Client: My target is an N-acetyltransferase domain-containing protein, or possibly one domain of it: MDIEIRKMTLEDVESTIELCNICFEESTDIAFAKETFQKYSDDENHIYLVGLKGNKIVAHLKITIIPTIYGEMATYAILNHVCVHPDYRREHYGTHLLDAAMNICKGKNVHSVELWSKNFRTAAHALYKKYGFIPQDAAYFKKVLD

The starting antibody Fv, numbered sequentially along each chain, is: VH: QVQLQQSGADLVRPGASVKLSCTASGFTITDYLMHWVKQRPEQGLEWIGRIDPGNGNTKYAPKFQDKATLTADTSSNTAYLQLSSLTSEDTAVYYCGRGSNINSWGQGTTLTVSS VL: DIVMTQSQKLMSTSVGDRVSITCKASQIIDVDIAWYQQKPGQSPKPLIYLANTRHTGVPDRFTGSGSGTDFTLTINNVQSDDLADYFCLQLESDPYTFGAGTKLELK

Predicted complex (target, then binder):
């Protein structure tokens, strides 16, 4: 395996945001990202992973762990911004990143891991299905607050 | 094939300085963080610090701040650990390592400081 | 500095046994821990990173567990080739710090 996976540090934030802006056509402000990351850096329920080829950040995801009091909704996690740099896209890097995320979640007694992926992201859907994610029969609703 | 080849064993006098080398093959050192670790039988492994050879930035453990200097020569693909004002406490095996998780290690260099 | 404590300096075992080597951090390091194996006259060999993820080529009988401050390296079905020193390393904050090591030897 030629990718190293570790937790993101403050020094990684700029490179990681640049990767995310490319992968998701976003324009996140780097100063704001650093400030937010540092504010919540001690919260063990927010885990940012980076995948490195050498010193270059080429893959990323965020894990958000959600404890619950409800018996049938045991502690679960949400994955966000799962991406691999376009120039480094191999099925293996996405799989390796997911493996690390699943291991962390298992070690923290997370029962299930969820994600959302826009309908047009067919390559990502193929990865998730091959990895074992099951599409859910449920509606997704979003309300923007001013 | 990733390999870190360290300089040979050295015997030096107290008060001297020494410069240990770690030459990389199978990768370019400007692409990776390079670490140095000290090992003594009774005190175990101690992280000395790291260097990013791409920009020259260094970080040292406080214990080694005034003892160690990390440098790199990109043209020779070699990282260096310089130890100054040697004492018997500096007698140890010194390893170089690659990557954020230190997942590749050199073979070690034995340094003996003896009067 | 974060102190990594391996409370057992020496553990005696037999081939086929299950062995647990512990490492305790002086403050929360979440999952930023790695485990290394070192045989006499050799450099450390990486085993586990991110608390429970095996490096490529490491046998399944090596497993890591824990998060926060209390961590364990478990070796199932110990082989003679597993007799070595084992070290934990925290990577949460500078300076990186190692545990003092646990030597695994045959009874």
């Amino acid at each position: 395996m030629d990718i190293e996976i570790r937790k993101m540090t403050l020094e990684d934030v700029e490179s990681t945001i640049e990767l995310c802006n490319i992968c998701f056509e976003e324009s996140t402000d780097i100063a704001f990202a650093k400030e937010t990351f540092q504010k919540y850096s001690d919260d063990e329920n927010h885990i940012y992973l980076v995948g490195l080829k050498g010193n270059k950040i080429v893959a990323h995801l965020k894990i958000t762990i959600i404890p619950t009091i409800y018996g049938e909704m045991a502690t679960y996690a949400i994955l966000n911004h799962v991406c691999v740099h376009p120039d480094y896209r191999r099925e293996h890097y996405g799989t390796h990143l997911l493996d690390a995320a699943m291991n962390i979640c298992k070690g923290k007694n997370v029962h299930s891991v969820e994600l959302w992926s826009k309908n047009f992201r067919t390559a990502a859907h193929a990865l998730y299905k091959k990895y074992g994610f099951i599409p859910q029969d449920a509606a997704y609703f979003k309300k923007v607050l001013d | 094939q990733v390999q870190l080849q360290q300089s040979g064993a050295d015997l030096v006098r107290p008060g001297a300085s020494v410069k240990l080398s770690c030459t990389a093959s199978g990768f370019t050192i400007t692409d990776y963080l390079m670490h140095w670790v000290k090992q003594r039988p009774e005190q175990g492994l101690e992280w000395i610090g790291r260097i990013d050879p791409g920009n020259g930035n260094t970080k040292y453990a406080p214990k080694f701040q005034d003892k160690a200097t990390l440098t790199a020569d990109t043209s020779s693909n070699t990282a260096y650990l310089q130890l100054s004002s040697l004492t018997s406490e500096d007698t140890a095996v010194y390893y170089c390592g690659r990557g954020s998780n230190i997942n590749s290690w050199g073979q070690g260099t034995t340094l003996t400081v003896s009067s | 500095d974060i102190v990594m404590t391996q409370s057992q300096k020496l553990m005696s075992t037999s081939v086929g046994d299950r062995v647990s080597i512990t490492c305790k951090a002086s403050q929360i390091i979440d999952v930023d821990i790695a485990w290394y194996q070192q045989k006499p006259g050799q450099s450390p060999k990486p085993l586990i990173y991110l608390a429970n993820t095996r490096h490529t080529g490491v046998p399944d009988r090596f497993t890591g567990s824990g998060s926060g401050t209390d961590f364990t390296l478990t070796i199932n079905n110990v082989q003679s080739d597993d007799l070595a020193d084992y070290f934990c390393l925290q990577l949460e904050s500078d300076p990186y710090t190692f545990g003092a090591g646990t030597k695994l030897e045959l009874k």

Where does it sit?

Consultant: Across the target's N-terminal strand. Heavy-chain CDR-H3 hydrogen-bonds to target Glu4, Ile5 and Arg6, and CDR-H1 meets the target's Gly54–Asn55 loop. Light-chain CDR-L1 forms salt bridges with target Lys7 and Lys108, while CDR-L2 reaches the helix carrying target Asn103. Every structure and outcome here comes from computational prediction, not measurement.

Client: Verdict on heavy-chain Asn101→Gln with light-chain Val31→Ile and Thr53→Val?

Consultant: Strongly detrimental, as predicted. Heavy-chain Asn101 hydrogen-bonds to target Glu4 and Ile5, light-chain Val31 rests on target Lys7, and light-chain Thr53 hydrogen-bonds to target Asn103. The variant has no reliable placement. Valine lacks threonine's hydroxyl and the other replacements add bulk, so any could contribute. The starting sequence remains the working design.

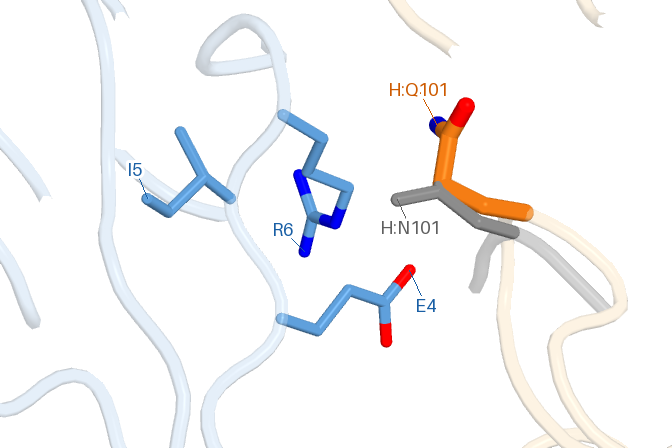
Heavy-chain Asn101→Gln beside target Glu4, Ile5 and Arg6, with the old side chain gray, the new one orange and target residues blue. Each close-up shows one of several predicted models, with close polar atoms joined by dashes; the text counts only contacts that most of the models share.

Client: I'm worried heavy-chain Asn55→Lys and Gly99→Tyr might wreck binding. Should I be?

Consultant: No, they should enhance it, and both carry forward. Heavy-chain position 55, in CDR-H2, makes no lasting contact either way. In CDR-H3, Gly99 only grazes target Glu4, whereas Tyr99 packs against target Ile3, Glu4 and Gly54 and hydrogen-bonds to the target backbone at Asp2, Leu52 and Gly54. Heavy-chain Arg98 gains a salt bridge to target Asp2, though heavy-chain Asn101 gives up some hydrogen bonding. Tyrosine plausibly fills empty space, but the mutations aren't separated.

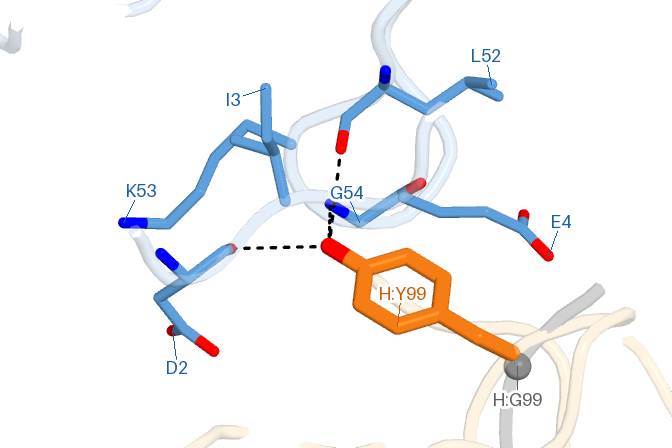
Heavy-chain Gly99→Tyr with target Asp2, Ile3, Glu4, Leu52 and Gly54.

Client: I'm deciding whether to order light-chain Asn52→Asp. Does it bind better or worse than the working design?

Consultant: Much worse, by prediction, so leave it out. This CDR-L2 asparagine lies against target Asn103 and hydrogen-bonds to its backbone; with aspartate, no dependable pose emerges. The shapes are similar, but aspartate cannot donate a side-chain hydrogen bond, and its charge would probably repel a backbone carbonyl.

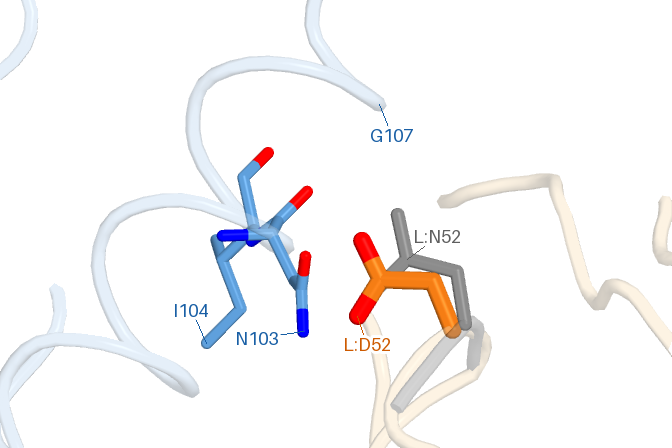
Light-chain Asn52→Asp laid onto the earlier pose, near target Asn103, Ile104 and Gly107.

Client: If the working design acquires heavy-chain Tyr32→Arg with light-chain Tyr49→Phe and Leu50→Asp, which way does binding move?

Consultant: Sharply downward, most likely, so none stays. Heavy-chain Tyr32 leans on target Gly54, light-chain Tyr49 brushes target Ile5, and light-chain Leu50 nestles against target Ile5, Arg6, Leu49 and Ile104. The variant cannot be placed with confidence. Burying aspartate in that largely hydrophobic patch is my main suspect.

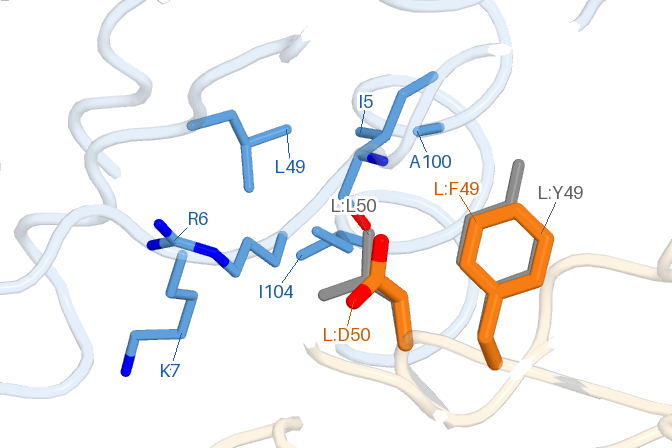
Light-chain Leu50→Asp and Tyr49→Phe laid onto the earlier pose, near target Ile5, Leu49 and Ile104.

Client: Good or bad for binding: heavy-chain Leu33→Thr?

Consultant: Good, the prediction says, and it joins the working design. In CDR-H1, leucine hydrogen-bonds to target Asn55 only through its backbone. Threonine keeps that bond and adds one from its side chain, while heavy-chain Tyr32 gains a backbone bond to the same asparagine. A small hydroxyl-bearing residue apparently suits this polar loop.

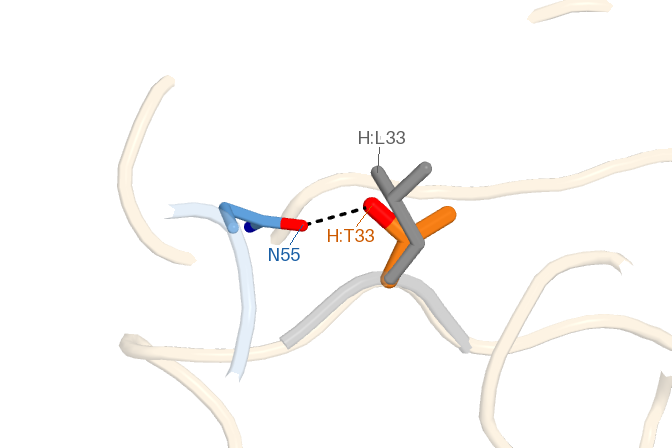
Heavy-chain Leu33→Thr beside target Asn55.

Client: Verdict on heavy-chain Asn101→Thr with light-chain His55→Tyr and Glu92→Arg?

Consultant: Predicted to be beneficial, and all are kept. Heavy-chain Thr101 retains asparagine's packing and backbone bond with target Glu4 and restores a side-chain hydrogen bond to it. Neither original light-chain residue has a stable contact. Now Tyr55 packs against target Met1, and Arg92, in CDR-L3, forms a salt bridge with target Asp42 and bonds to target Ser41's backbone, despite the like-charged target Lys7 nearby. Each adds something, so the credit stays with the group.

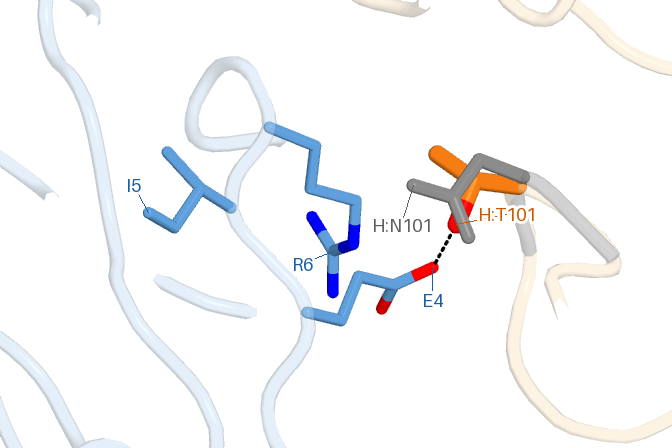
Heavy-chain Asn101→Thr with target Glu4, Ile5 and Arg6.

Client: Should I fear that heavy-chain Arg98→Phe, Tyr99→Arg and Ser100→Ala will wreck binding?

Consultant: Yes, it is predicted to worsen greatly, so the working design stands. Phe98 trades the salt bridge to target Asp2 for packing on target Met1. Arg99 still reaches target Asp2 and Glu4 but loses Ile3, Leu52 and Gly54. Ala100 keeps the backbone bond to target Glu4 and touches target Arg6. The new packing probably cannot replace CDR-H3's lost anchors.

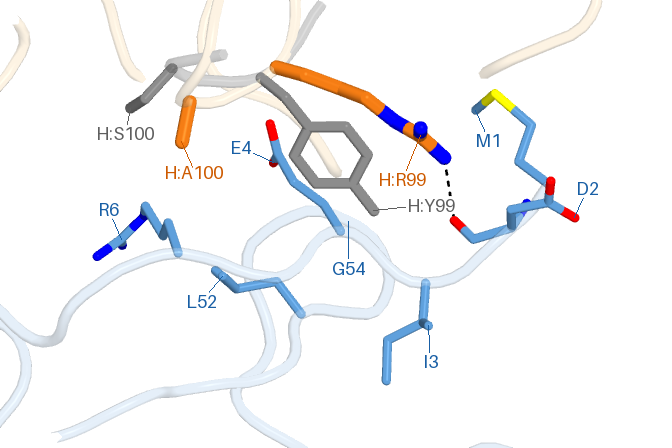
Heavy-chain Tyr99→Arg and Ser100→Ala with target Asp2, Glu4, Arg6, Leu52 and Gly54.

Client: Would an order of heavy-chain Tyr99→Trp get me better or worse binding?

Consultant: Worse; predicted binding drops steeply, and tyrosine stays. Tryptophan loses tyrosine's hydrogen bonds and merely skims target Glu4. Heavy-chain Ser100 and Thr101 also lose their bonds to Glu4, although heavy-chain Tyr32 and Ser100 pick up bonds to target Asp2. I infer that the larger ring, lacking a hydroxyl, fits poorly and shifts the loop.

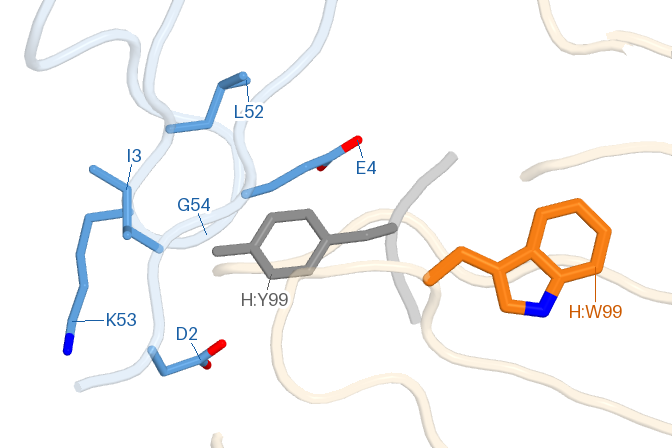
Heavy-chain Tyr99→Trp with target Asp2, Ile3, Glu4, Leu52 and Gly54.

Client: Suppose the working design takes light-chain Asp32→Val and Asn52→Arg. Where does binding go?

Consultant: Downward, most likely, so neither is adopted. Val32 still touches target Lys7 but cannot form aspartate's salt bridge. Arg52 preserves the backbone bond to target Asn103 and extends to target Gly107. Light-chain Ile28, Val31 and Leu50 each lose some packing. The missing charge pair is a plausible cause, though arginine's bulk may contribute.

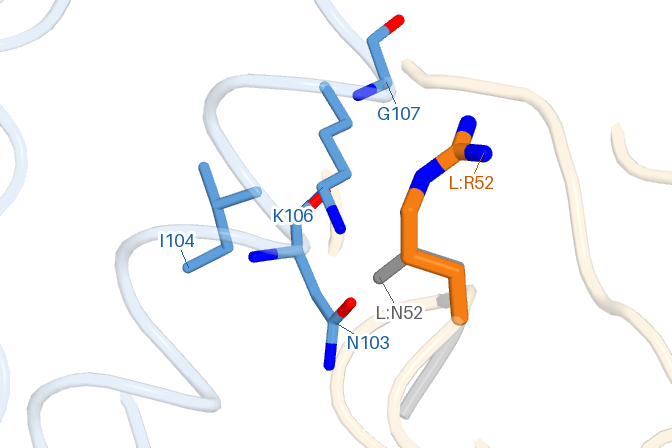
Light-chain Asn52→Arg with target Asn103, Ile104 and Gly107.

Client: Is light-chain Tyr49→Gly good or bad for binding?

Consultant: Bad, as modelled, and tyrosine remains. Although a framework residue, it covers target Met1 and Ile5 in the working design. Glycine makes no persistent contact, presumably leaving those hydrophobic side chains less sheltered.

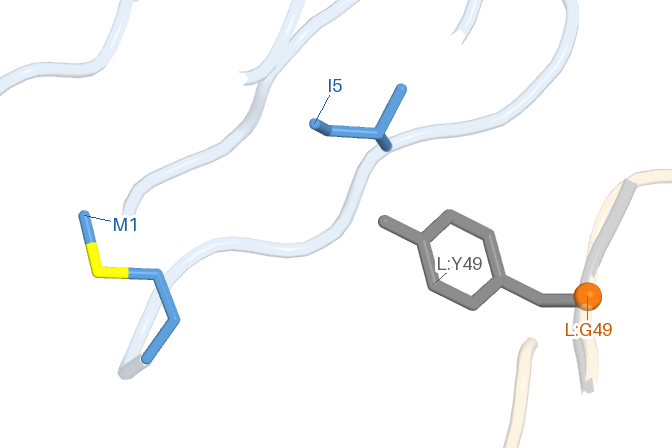
Light-chain Tyr49→Gly with target Met1 and Ile5.

Client: Verdict on heavy-chain Thr101→Asp and Asn103→Phe with light-chain Ile28→Thr?

Consultant: Highly detrimental in the prediction, so nothing changes. Heavy-chain Thr101 bonds to target Glu4, heavy-chain Asn103 just reaches target Met1 and Ile3, and light-chain Ile28 rests on target Glu44. No trustworthy pose survives. Aspartate would face a like charge at Glu4, but phenylalanine's bulk or the loss of isoleucine could also matter.

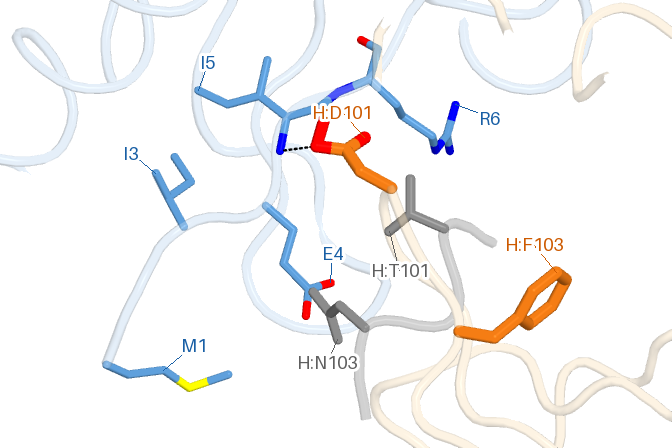
Heavy-chain Thr101→Asp and Asn103→Phe with target Met1, Ile3 and Glu4.

Client: I'm uneasy about heavy-chain Asn103→Phe with light-chain Leu50→Trp. Should I be?

Consultant: Yes, binding is expected to fall heavily, and both are discarded. Heavy-chain Asn103 has only glancing contacts, while light-chain Leu50 fits against target Ile5, Leu49 and Ile104. With the aromatic replacements, the binder's position becomes uncertain. Tryptophan may overfill that patch, but phenylalanine also features in the previous round's loss and could be responsible.

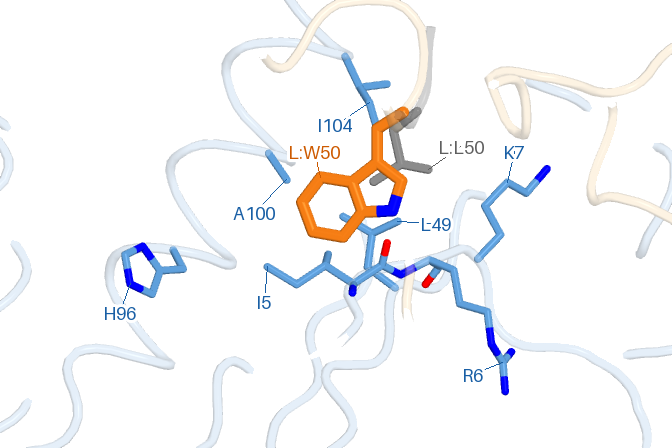
Light-chain Leu50→Trp laid onto the earlier pose, near target Ile5, Leu49 and Ile104.

Client: I might order heavy-chain Arg98→Ser and Ser100→Asp with light-chain Asp32→Thr. Better or worse?

Consultant: Far worse, by prediction; keep the working design. Heavy-chain Ser98 loses the salt bridge to target Asp2, and light-chain Thr32 loses the one to target Lys7. Heavy-chain Asp100 gains one with target Arg6 but sits near the like-charged target Glu4. Heavy-chain Tyr99 also slips from target Asp2, Ile3 and Leu52. The new charge pair seemingly cannot offset all that.

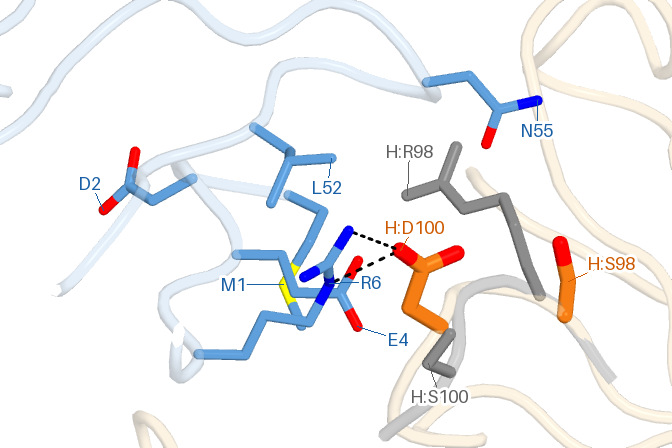
Heavy-chain Ser100→Asp and Arg98→Ser with target Asp2, Glu4 and Arg6.

Client: Hypothetically, which direction would heavy-chain Asp31→Leu with light-chain Leu50→Tyr move binding?

Consultant: Steeply downward, most likely, so both are dropped. Heavy-chain Asp31 holds target Asn55 backbone to backbone, and light-chain Leu50 occupies the hydrophobic patch, but the variant has no credible pose. Leucine could in principle keep a backbone bond, which makes crowding by tyrosine the likelier explanation.

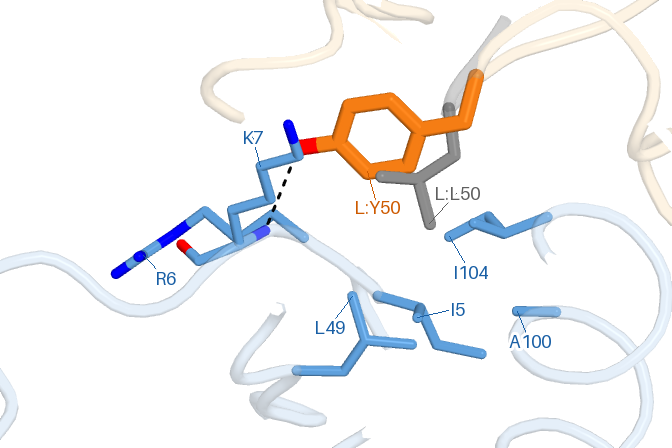
Light-chain Leu50→Tyr with target Ile5, Leu49 and Ile104.

Client: Good or bad: light-chain Ile28→Asp and Leu50→Gln?

Consultant: Very bad for predicted binding, and neither stays. Their contacts give way to an unresolved pose. Asp28 would put negative charge where isoleucine meets target Glu44, already close to light-chain Asp30. Gln50 would bring a polar amide against target Ile5, Leu49 and Ile104. Either mismatch could explain it.

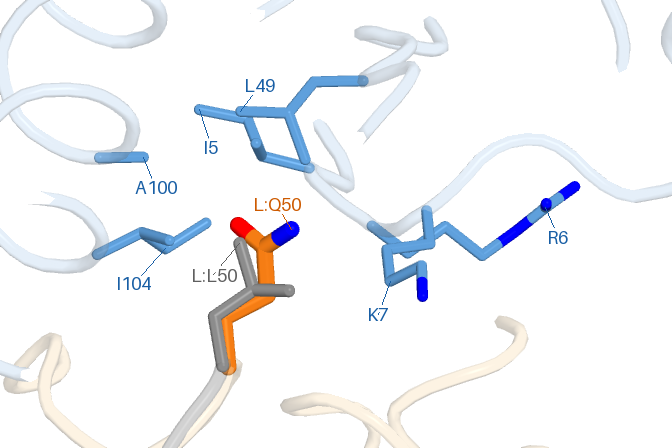
Light-chain Leu50→Gln laid onto the earlier pose, near target Ile5, Leu49 and Ile104.

Client: Verdict on heavy-chain Asp31→Ser with light-chain Tyr49→His and Tyr55→Asp?

Consultant: Detrimental, as computed, so the working design holds. Heavy-chain Ser31 preserves the backbone bond to target Asn55. Light-chain His49, however, loses target Met1 and hardly reaches target Ile5, while light-chain Asp55 leaves Met1 too. Removing this aromatic cover probably explains the decline.

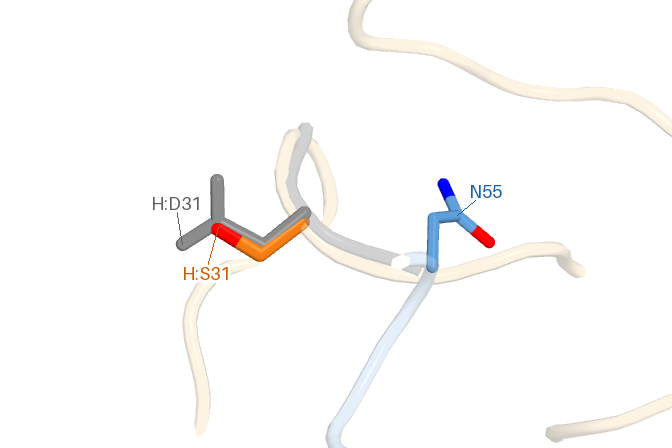
Heavy-chain Asp31→Ser beside target Asn55.

Client: Should I worry about heavy-chain Asp52→Glu and Ser100→Lys with light-chain Tyr55→Ser?

Consultant: Yes, binding is predicted to worsen, and they are set aside. Heavy-chain Glu52, longer than aspartate, loses the hydrogen bond to target Asn55. Heavy-chain Lys100 keeps the backbone bond to target Glu4 but presses against the like-charged target Arg6. Light-chain Ser55 no longer reaches target Met1. New contacts elsewhere, with target Asp2, Arg6 and Lys53, apparently don't compensate.

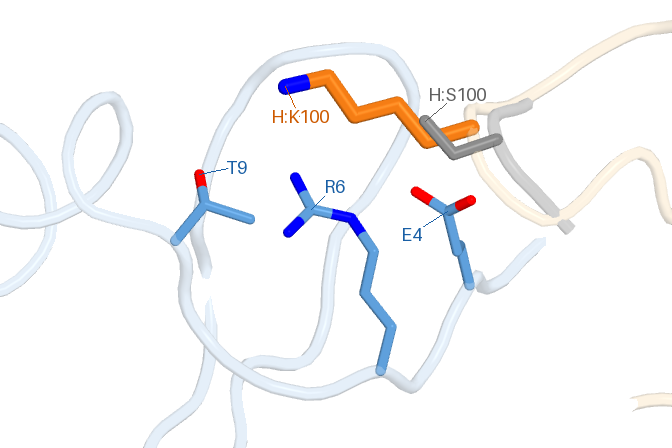
Heavy-chain Ser100→Lys with target Glu4 and Arg6.

Client: Which design comes out best?

Consultant: The one with heavy-chain Leu33→Thr, Asn55→Lys, Gly99→Tyr and Asn101→Thr, plus light-chain His55→Tyr and Glu92→Arg. Its predicted binding is far better than the start's, with a confidently modelled interface: VH: QVQLQQSGADLVRPGASVKLSCTASGFTITDYTMHWVKQRPEQGLEWIGRIDPGKGNTKYAPKFQDKATLTADTSSNTAYLQLSSLTSEDTAVYYCGRYSTINSWGQGTTLTVSS VL: DIVMTQSQKLMSTSVGDRVSITCKASQIIDVDIAWYQQKPGQSPKPLIYLANTRYTGVPDRFTGSGSGTDFTLTINNVQSDDLADYFCLQLRSDPYTFGAGTKLELK

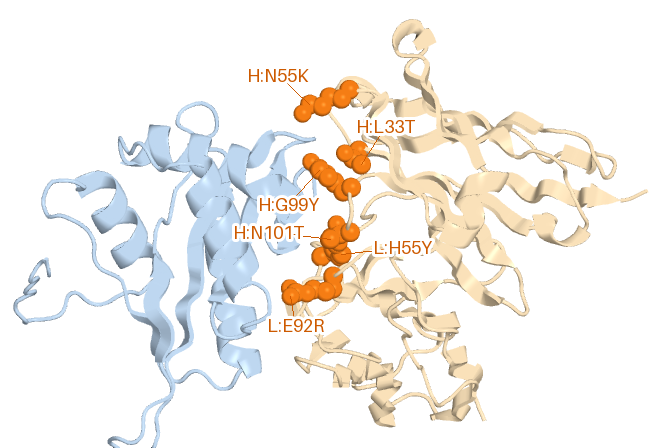
The final complex, with the target pale blue, the binder pale orange and side chains that differ from the start as orange spheres.

Client: So what does this target want from a binder?

Consultant: The predictions favor tyrosine at heavy-chain 99, bridging the target's N-terminus and Gly54 loop, followed by small polar Ser100 and Thr101 along target Glu4. Target Asn55 suits short hydrogen-bonding partners, heavy-chain Thr33 and Asp52. The target's hydrophobic surface favors light-chain Leu50 against Ile5, Leu49 and Ile104, and light-chain Tyr49 and Tyr55 over Met1. Light-chain Asn52 supplies a neutral hydrogen-bond donor at target Asn103. Complementary charges complete the site: heavy-chain Arg98 for target Asp2, light-chain Asp30 and Asp32 for target Lys7, and light-chain Arg92 for target Asp42.

The clearest things to avoid, each predicted on its own to weaken binding, are tryptophan at heavy-chain 99, aspartate at light-chain 52 and glycine at light-chain 49. Combined mutations also argue, less directly, against polar or bulky replacements for light-chain Leu50, breaking the salt bridges, and adding charge at heavy-chain 100 or 101, beside the target's oppositely charged Glu4 and Arg6.